Researcher: The target is a PAS domain-containing protein from Deferribacterales.

Target sequence: MEKRVLEEFLEEAPDIILTVDRHGVIIYWNKSAEEIFGFTKKEAEGGSLDIIIPEKLQQRHWEGFNKVMETGKSKYSKRDMLSVPAMTKSGEKIFIEFTITMVKGSSGDIEYCFAVIREKSKK

Starting minibinder: SEDELIKLLVELIRKVMKMPPDEMYEAVKEFAEKNKEKFEGNPIALALLQVILQIFARRYEDYRARQQ

Backbone model:
Amino acid sequence: MEKRVLEEFLEEAPDIILTVDRHGVIIYWNKSAEEIFGFTKKEAEGGSLDIIIPEKLQQRHWEGFNKVMETGKSKYSKRDMLSVPAMTKSGEKIFIEFTITMVKGSSGDIEYCFAVIREKSKK
Amino acid sequence: SEDELIKLLVELIRKVMKMPPDEMYEAVKEFAEKNKEKFEGNPIALALLQVILQIFARRYEDYRARQQ
Repeated sequence: MEKRVLEEFLEEAPDIILTVDRHGVIIYWNKSAEEIFGFTKKEAEGGSLDIIIPEKLQQRHWEGFNKVMETGKSKYSKRDMLSVPAMTKSGEKIFIEFTITMVKGSSGDIEYCFAVIREKSKK
Repeated sequence: SEDELIKLLVELIRKVMKMPPDEMYEAVKEFAEKNKEKFEGNPIALALLQVILQIFARRYEDYRARQQ
């Protein structure tokens, strides 16, 4: 009961909320992620985060991601607002701001990363 | 327990969503400060609390921007 209420809050939040595992596989993709990025939950979950990363930036993204998973340290702190380009399903480039929160398992390894994302104003 | 922490988060969300928009973030911050130690022992619950904090912090920033 209570877990359903929390799940619905995240699902219906106006903020984009997504979760990836330590390999960058999308585990959770809320309704706002569908609306802004254009990929349905079914299209996104179980796949790579590549679908929203501009092709020329994918190698750099994964190099940074893998280093974080290997060292347990992020150049992106939990409170840093990161501004980067992203791609929608239609091919539109948008700019997003996001914060991340990492969840470590009992071994101390990062198991999941939560991202709270919103589209940056074009100003 | 995790179930108890989830109940606290749900109660927080229900209470805060009924508040005026300019009071929501402060209420979430107060809850987090008062209950932080309870959540430190559960990585999932702590992460959910932090996600909730981020959601309301950004809504408050948007609210303040519109006041300008």

Modeller: Every structure and binding effect we discuss is computed, not measured.

Researcher: True or false: L9K with I52F strengthens binding over the parent, meaning the best design so far.

Modeller: False; predicted binding weakens. In the parent, binder Leu9 on helix 1 has no steady target contact, and Ile52 on helix 3 grazes the target's Leu6 and Phe9. The candidate cannot be placed reliably on the target, so contacts offer no explanation, and neither edit can be blamed alone.

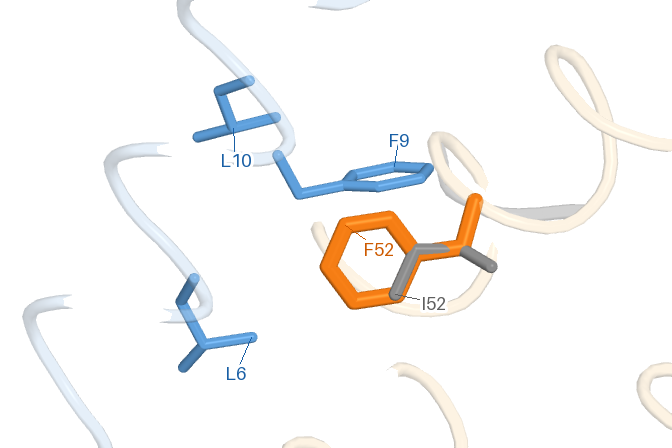
I52F is shown beside target Leu6, Phe9 and Leu10, with the old side chain gray, the new one orange and target residues blue. Here and below, any dashes link polar atoms that lie close in one sampled model; the text follows the consensus of the predictions, so the two can differ.

Researcher: Rank I6E with I44F against the parent: which binds more strongly?

Modeller: Neither; they are predicted to be equivalent. On binder helix 1, Glu6 rests against target Lys3 and Leu6, which isoleucine only brushed. On helix 3, Phe44 trades isoleucine's packing on target Val103 for glancing contact with Val103, Tyr112 and Phe114. Neither edit is kept.

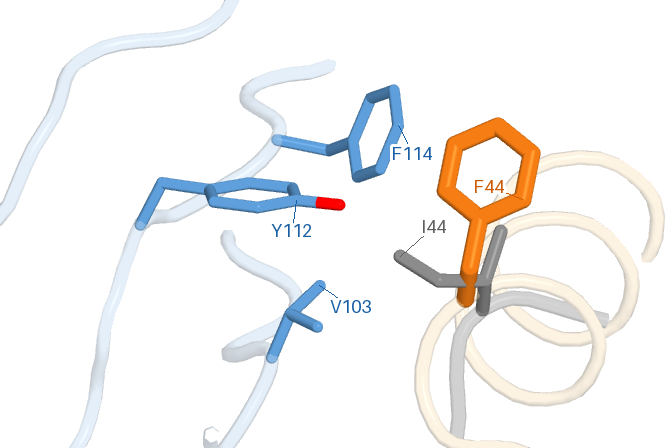
I44F is shown with target Val103, Tyr112 and Phe114.

Researcher: Is V10G worse at binding than the parent?

Modeller: No, it is predicted to be far better, and becomes the parent. Binder Val10 on helix 1 presses against target Glu2 and Val5, whereas glycine hardly reaches them. Binder Leu9 and Ile52 now settle on target Leu6, and binder Glu11 on target Glu2, though binder Ile44 loosens from target Val103. Removing valine's branched side chain may let the helices fit together more closely.

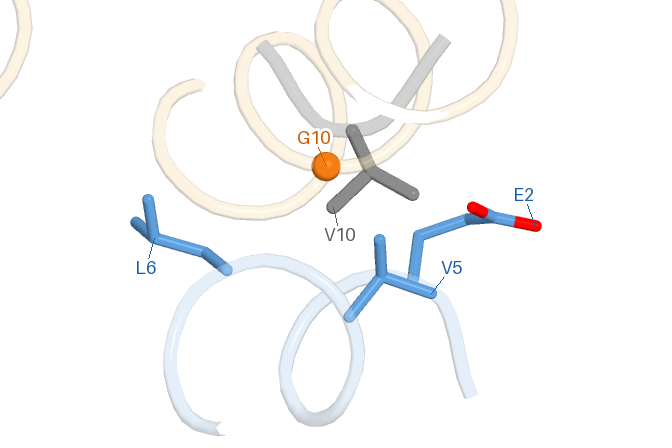
V10G is shown with target Glu2, Val5 and Leu6.

Researcher: Is the candidate with K7D and R58N a poorer binder?

Modeller: No, a better one by prediction, and both edits carry forward. Binder Asp7 keeps lysine's contact with target Glu2 and adds a hydrogen bond to the backbone of target Lys3. On helix 3, binder Arg58 placed a positive charge beside target Arg118; asparagine keeps that contact without the charge and hydrogen-bonds to target Asp15. Binder Glu61 gains a salt bridge to Arg118 too.

In exchange, binder Asp3 loses its salt bridge to target Lys3, and binder Gln54 its hydrogen bonds to target Thr99 and Thr101. Relieved repulsion plausibly helps, but the two edits' contributions cannot be separated.

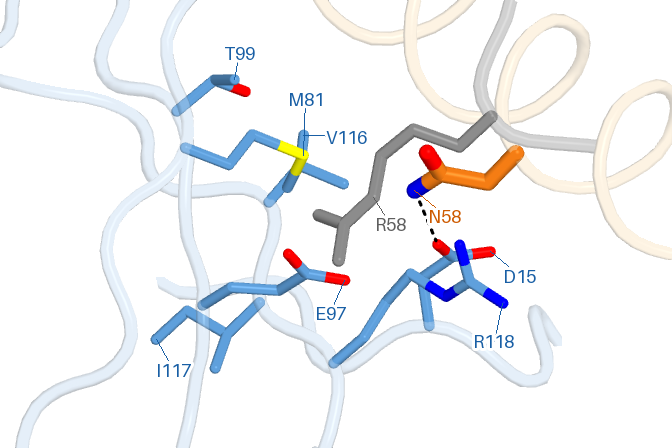
R58N is shown with target residues including Asp15 and Arg118.

Researcher: Is V28G worth pursuing?

Modeller: Not for binding, which is predicted to be unchanged. Binder position 28 lies on helix 2, and neither valine nor glycine makes lasting contact with the target. The parent stays.

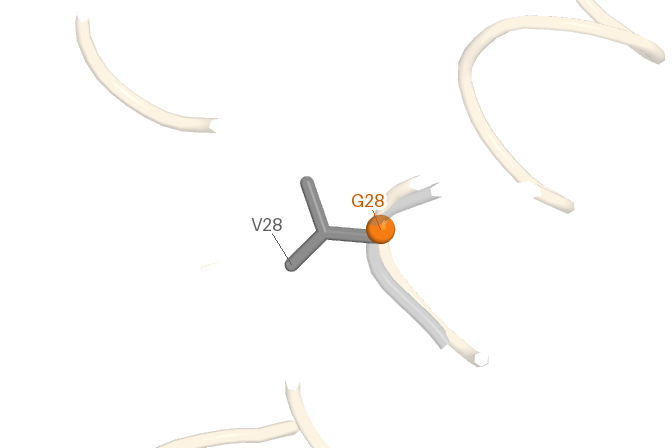
V28G is shown, with no target residue near enough to draw.

Researcher: How would you tag E11Q: better, worse or tie?

Modeller: A predicted tie, so Glu11 stays on binder helix 1. Both side chains lie against target Glu2, and removing the negative charge brings no evident gain.

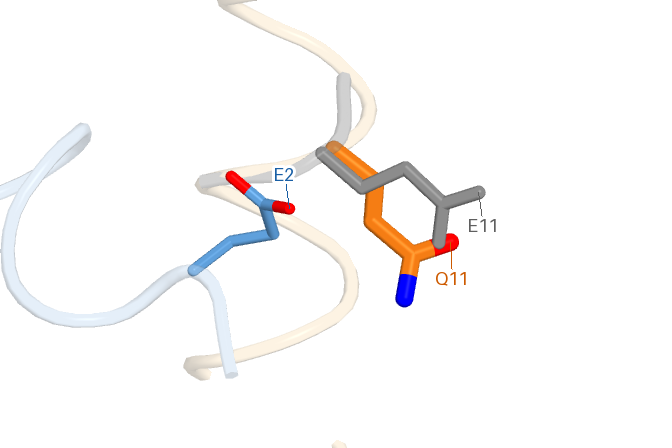
E11Q is shown with target Glu2.

Researcher: True or false: G10N strengthens binding.

Modeller: False; modelled binding is essentially unchanged, and glycine stays. Binder Asn10 reaches further, hydrogen-bonding to the backbone of target Glu2 and Leu6 and touching Val5. However, binder Ile6 leaves target Lys3, and binder Leu9 leaves target Leu6. Since asparagine fits, valine's drawback may be its shape more than its size.

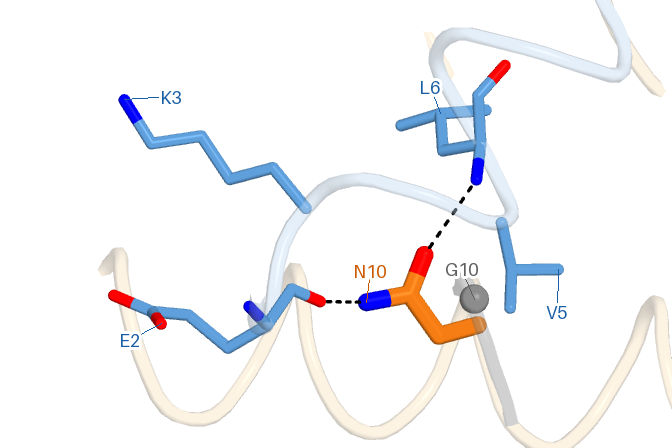
G10N is shown with target Glu2, Lys3, Val5 and Leu6.

Researcher: Which binds more strongly, I52F with Q54N or the parent?

Modeller: The parent, by a large predicted margin. Binder Phe52 adds target Phe9 to isoleucine's contact with Leu6. Binder Asn54 keeps glutamine's packing on target Thr99 and Val116, and hydrogen-bonds to Thr99 and Thr101. Yet binder Ile13 loses target Val5 and Leu6, and binder Asn58 loses its bond to target Asp15. The larger ring might displace neighbours, but either edit could be responsible.

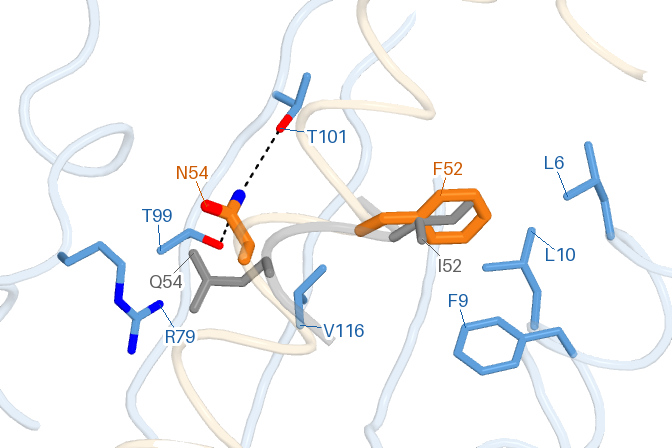
Q54N and I52F are shown with target residues including Leu6, Phe9, Thr99 and Thr101.

Researcher: Is I55N worse at binding than the parent?

Modeller: Yes, it is predicted to be worse. Binder Ile55 on helix 3 sits against target Phe9, Asp15 and Ile17. Asparagine retains Phe9 and hydrogen-bonds to Asp15, but gives up Ile17. A polar bond apparently cannot replace that hydrophobic packing.

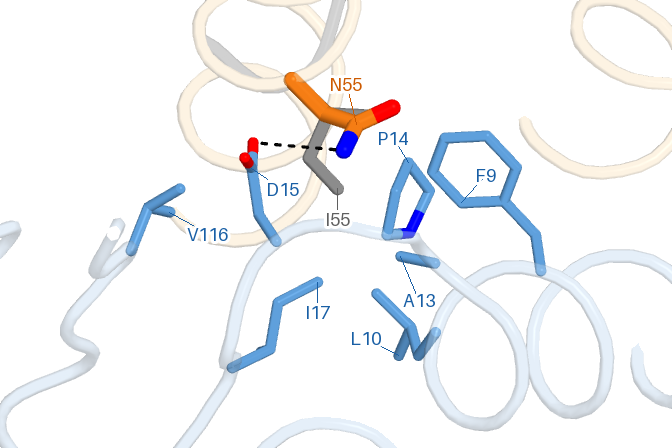
I55N is shown with target residues including Phe9, Asp15 and Ile17.

Researcher: Is I55Y a poorer binder than the parent?

Modeller: Yes, a far poorer one in the predictions. Binder Tyr55 still meets target Phe9, but lies against Ala13 and Pro14 instead of Asp15 and Ile17. Binder Arg59 gains a salt bridge to target Asp15 while approaching the like charge of target Arg118. Both replacements lose Ile17, suggesting that isoleucine's compact, nonpolar shape suits this spot. It stays.

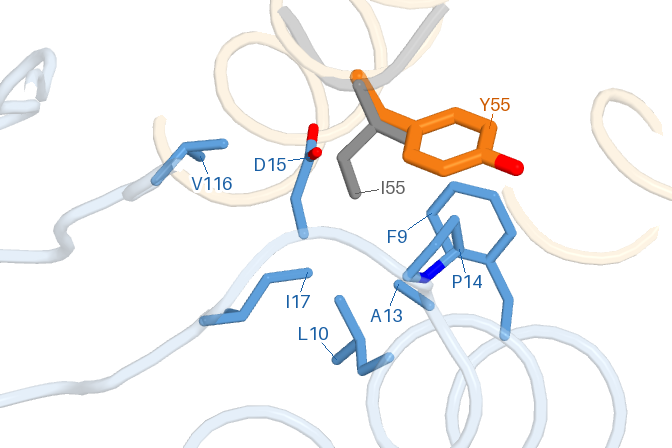
I55Y is shown with target residues including Phe9, Ala13, Pro14 and Ile17.

Researcher: Is R14K with I44V worth pursuing?

Modeller: Not for binding; the prediction is about the same, and neither edit is kept. On binder helix 1, Lys14 preserves arginine's salt bridge to target Glu2 and adds contact with Val5. Binder Val44, like isoleucine, only skims target Val103, and also brushes Tyr112.

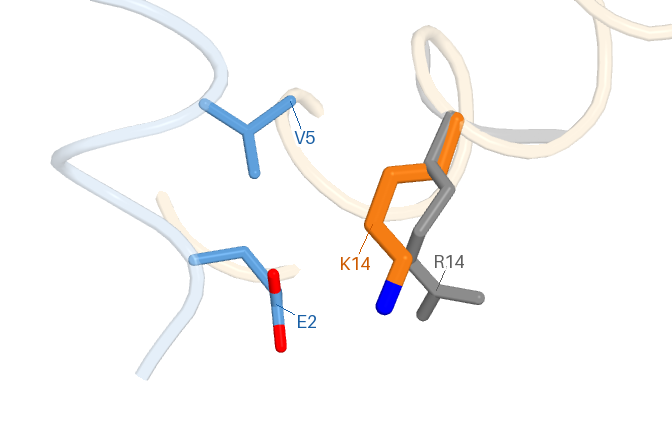
R14K is shown with target Glu2 and Val5.

Researcher: Better, worse or tie for I13W?

Modeller: Worse, with a large predicted loss. Binder Ile13 on helix 1 nestles against target Val5, Leu6 and Phe9, while tryptophan holds only Phe9. Binder Ile52 also shifts from target Leu6 to Phe9. The bulky ring probably disturbs the fit against the target helix, and isoleucine stays.

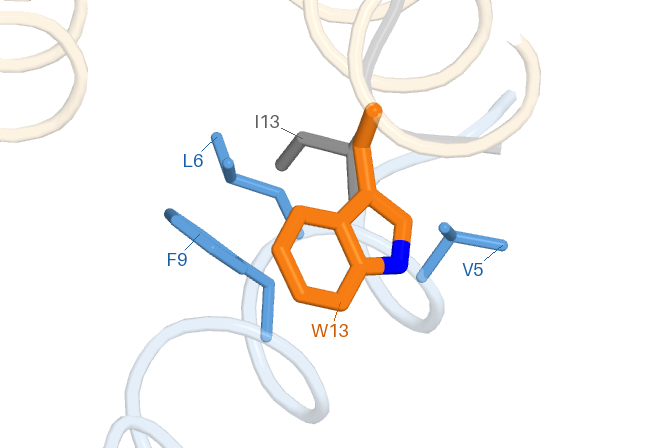
I13W is shown with target Val5, Leu6 and Phe9.

Researcher: True or false: G10A with R14K strengthens binding.

Modeller: False; computed binding is essentially unchanged. Binder Ala10 contacts target Glu2 and Val5 more fully than glycine, and binder Lys14 again keeps the Glu2 salt bridge while reaching Val5. Binder Ile13 loses its own contact with Val5, so the changes may balance. The parent stands.

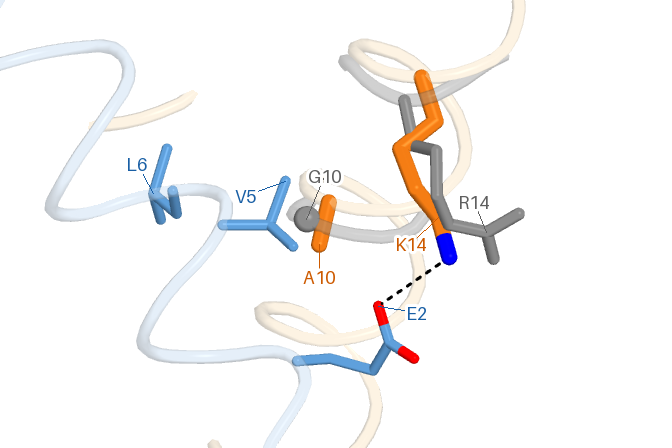
G10A and R14K are shown with target Glu2, Val5 and Leu6.

Researcher: How does R14K alone rank against the parent?

Modeller: They look equivalent in the predictions, so arginine stays. Either positive side chain pairs with target Glu2, and lysine's extra contact with target Val5 brings no apparent benefit.

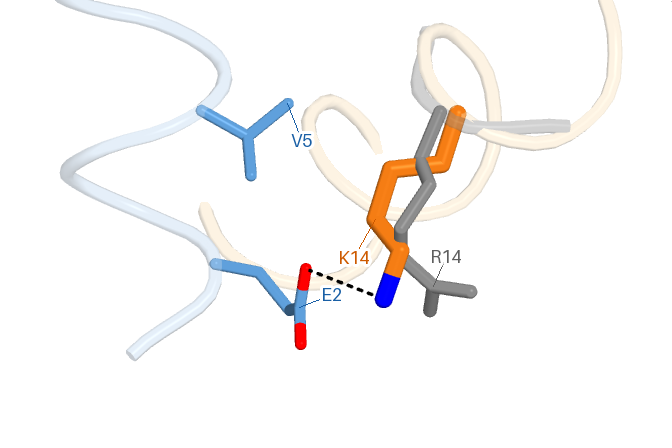
R14K is shown beside target Glu2 and Val5.

Researcher: Is D7W worse at binding than the parent?

Modeller: No, it is predicted to be equivalent. Binder Trp7 still lies against target Glu2 and hydrogen-bonds to it, replacing aspartate's bond to the target's Lys3 backbone. This helix 1 position seems to accept very different side chains. Aspartate stays.

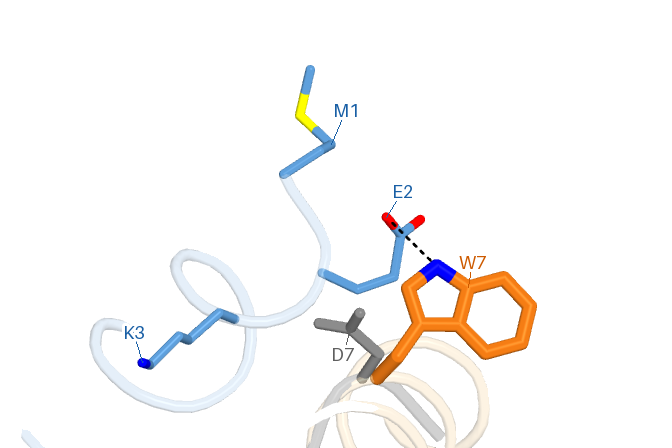
D7W is shown with target Met1, Glu2 and Lys3.

Researcher: Does D3F with I52H make a poorer binder?

Modeller: Yes, it is predicted to be much poorer, and both edits are dropped. Binder Asp3 grazes target Lys3, while phenylalanine finds no steady partner. Binder His52 extends from target Leu6 to Phe9 and Leu10, and binder Ile55 loses target Asp15. A polar ring among hydrophobic side chains could be costly, though its effect is not isolated.

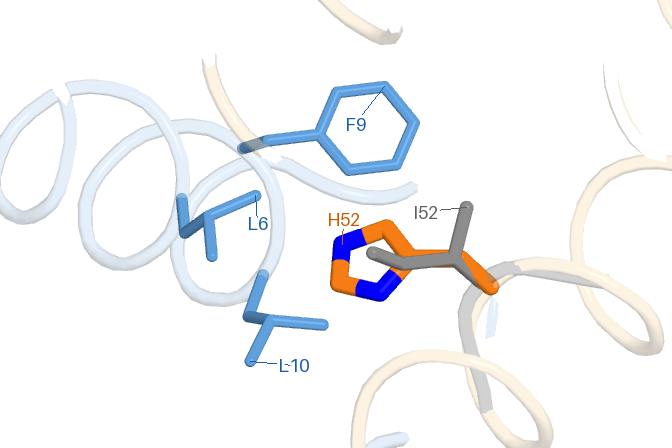
I52H is shown with target Leu6, Phe9 and Leu10.

Researcher: Is Q54R worth pursuing?

Modeller: Yes, it is expected to bind better, and becomes the parent. Binder Arg54 lies across Thr99 and Val116 on the target's strands, as glutamine did, while binder Asp3 regains its salt bridge to target Lys3. The longer, charged side chain may suit this surface, but the local contacts do not explain the gain.

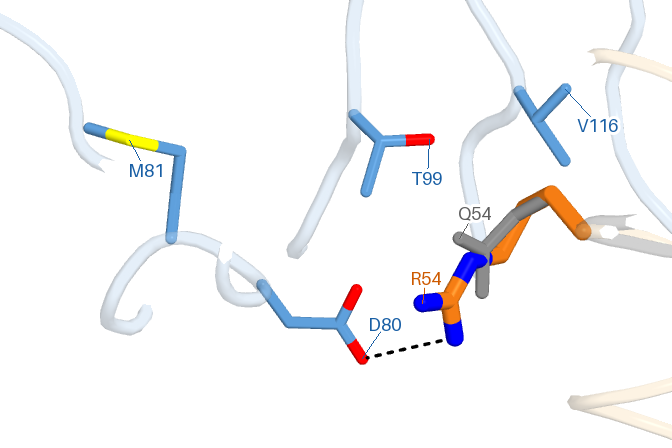
Q54R is shown with target Asp80, Met81, Thr99 and Val116.

Researcher: Which tag fits R54A: better, worse or tie?

Modeller: Worse, by prediction, so arginine stays. Binder Ala54 keeps target Val116 but no longer reaches Thr99, suggesting that it is too short to cover this patch.

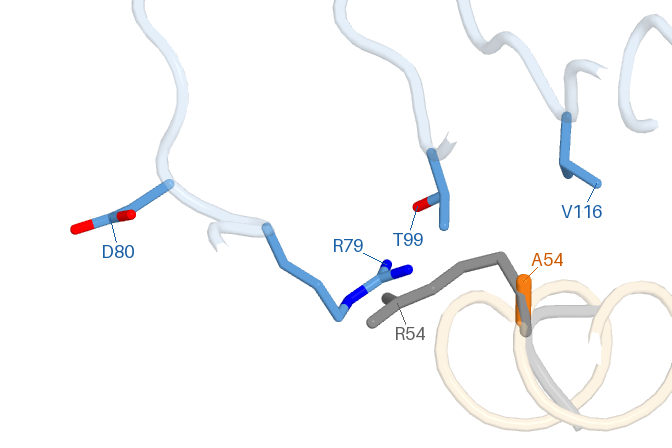
R54A is shown with target Arg79, Asp80, Thr99 and Val116.

Researcher: True or false: I13T strengthens binding.

Modeller: False; predicted binding is about the same, and isoleucine stays. Binder Thr13 keeps target Phe9 but loses Val5 and Leu6, while binder Asp3 and Ile6 switch from target Lys3 to Arg4. Tryptophan loses the same contacts at position 13, so its penalty more likely comes from bulk.

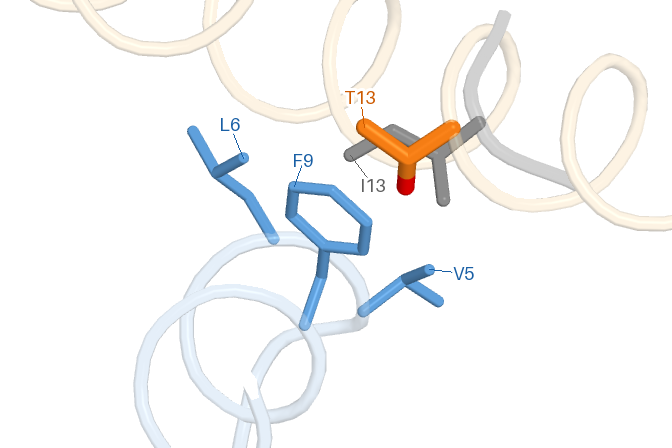
I13T is shown with target Val5, Leu6 and Phe9.

Researcher: Which design is best overall?

Modeller: The one carrying K7D, V10G, Q54R and R58N. It is predicted to bind far better than the start, with a confidently modelled interface.

Its sequence: SEDELIDLLGELIRKVMKMPPDEMYEAVKEFAEKNKEKFEGNPIALALLQVILRIFANRYEDYRARQQ

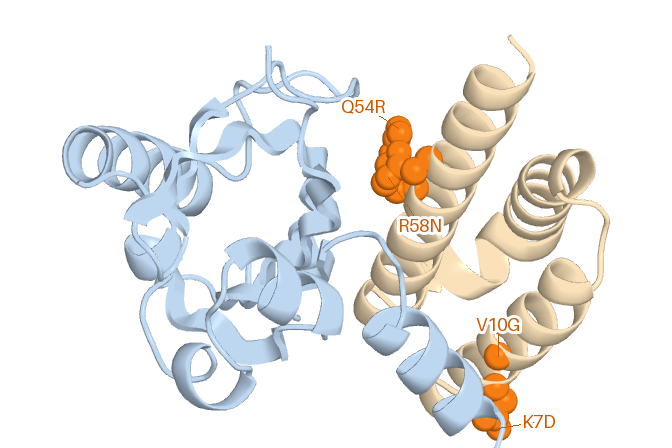
The final complex shows the target in pale blue and the binder in pale orange, with orange spheres for side chains that differ from the start.

Researcher: What does this target want from a binder?

Modeller: The predictions favor a closely fitting hydrophobic core. Binder Leu9, Ile13, Ile52 and Phe56 cover the target helix around Leu6 and Phe9, and binder Ile55 spans target Phe9 and Ile17. Binder Ala47, Leu48 and Val51 cover target Phe114, though no edit tests them. Binder position 10 does well with glycine and tolerates alanine or asparagine, while position 54 favors arginine over glutamine or alanine.

Around that core, they favor complementary polar groups: arginine or lysine at binder position 14 for target Glu2, and the binder's neutral Asn58 with acidic Glu61 and Asp62 around target Arg118. Binder positions 7, 11 and 44 appear more permissive.

They argue against valine at binder position 10, tryptophan at 13, and asparagine or tyrosine at 55. Rings at 52 and a positive charge at 58 also look unfavorable, although that evidence comes only from paired edits. Extra contacts or hydrogen bonds alone do not ensure better predicted binding.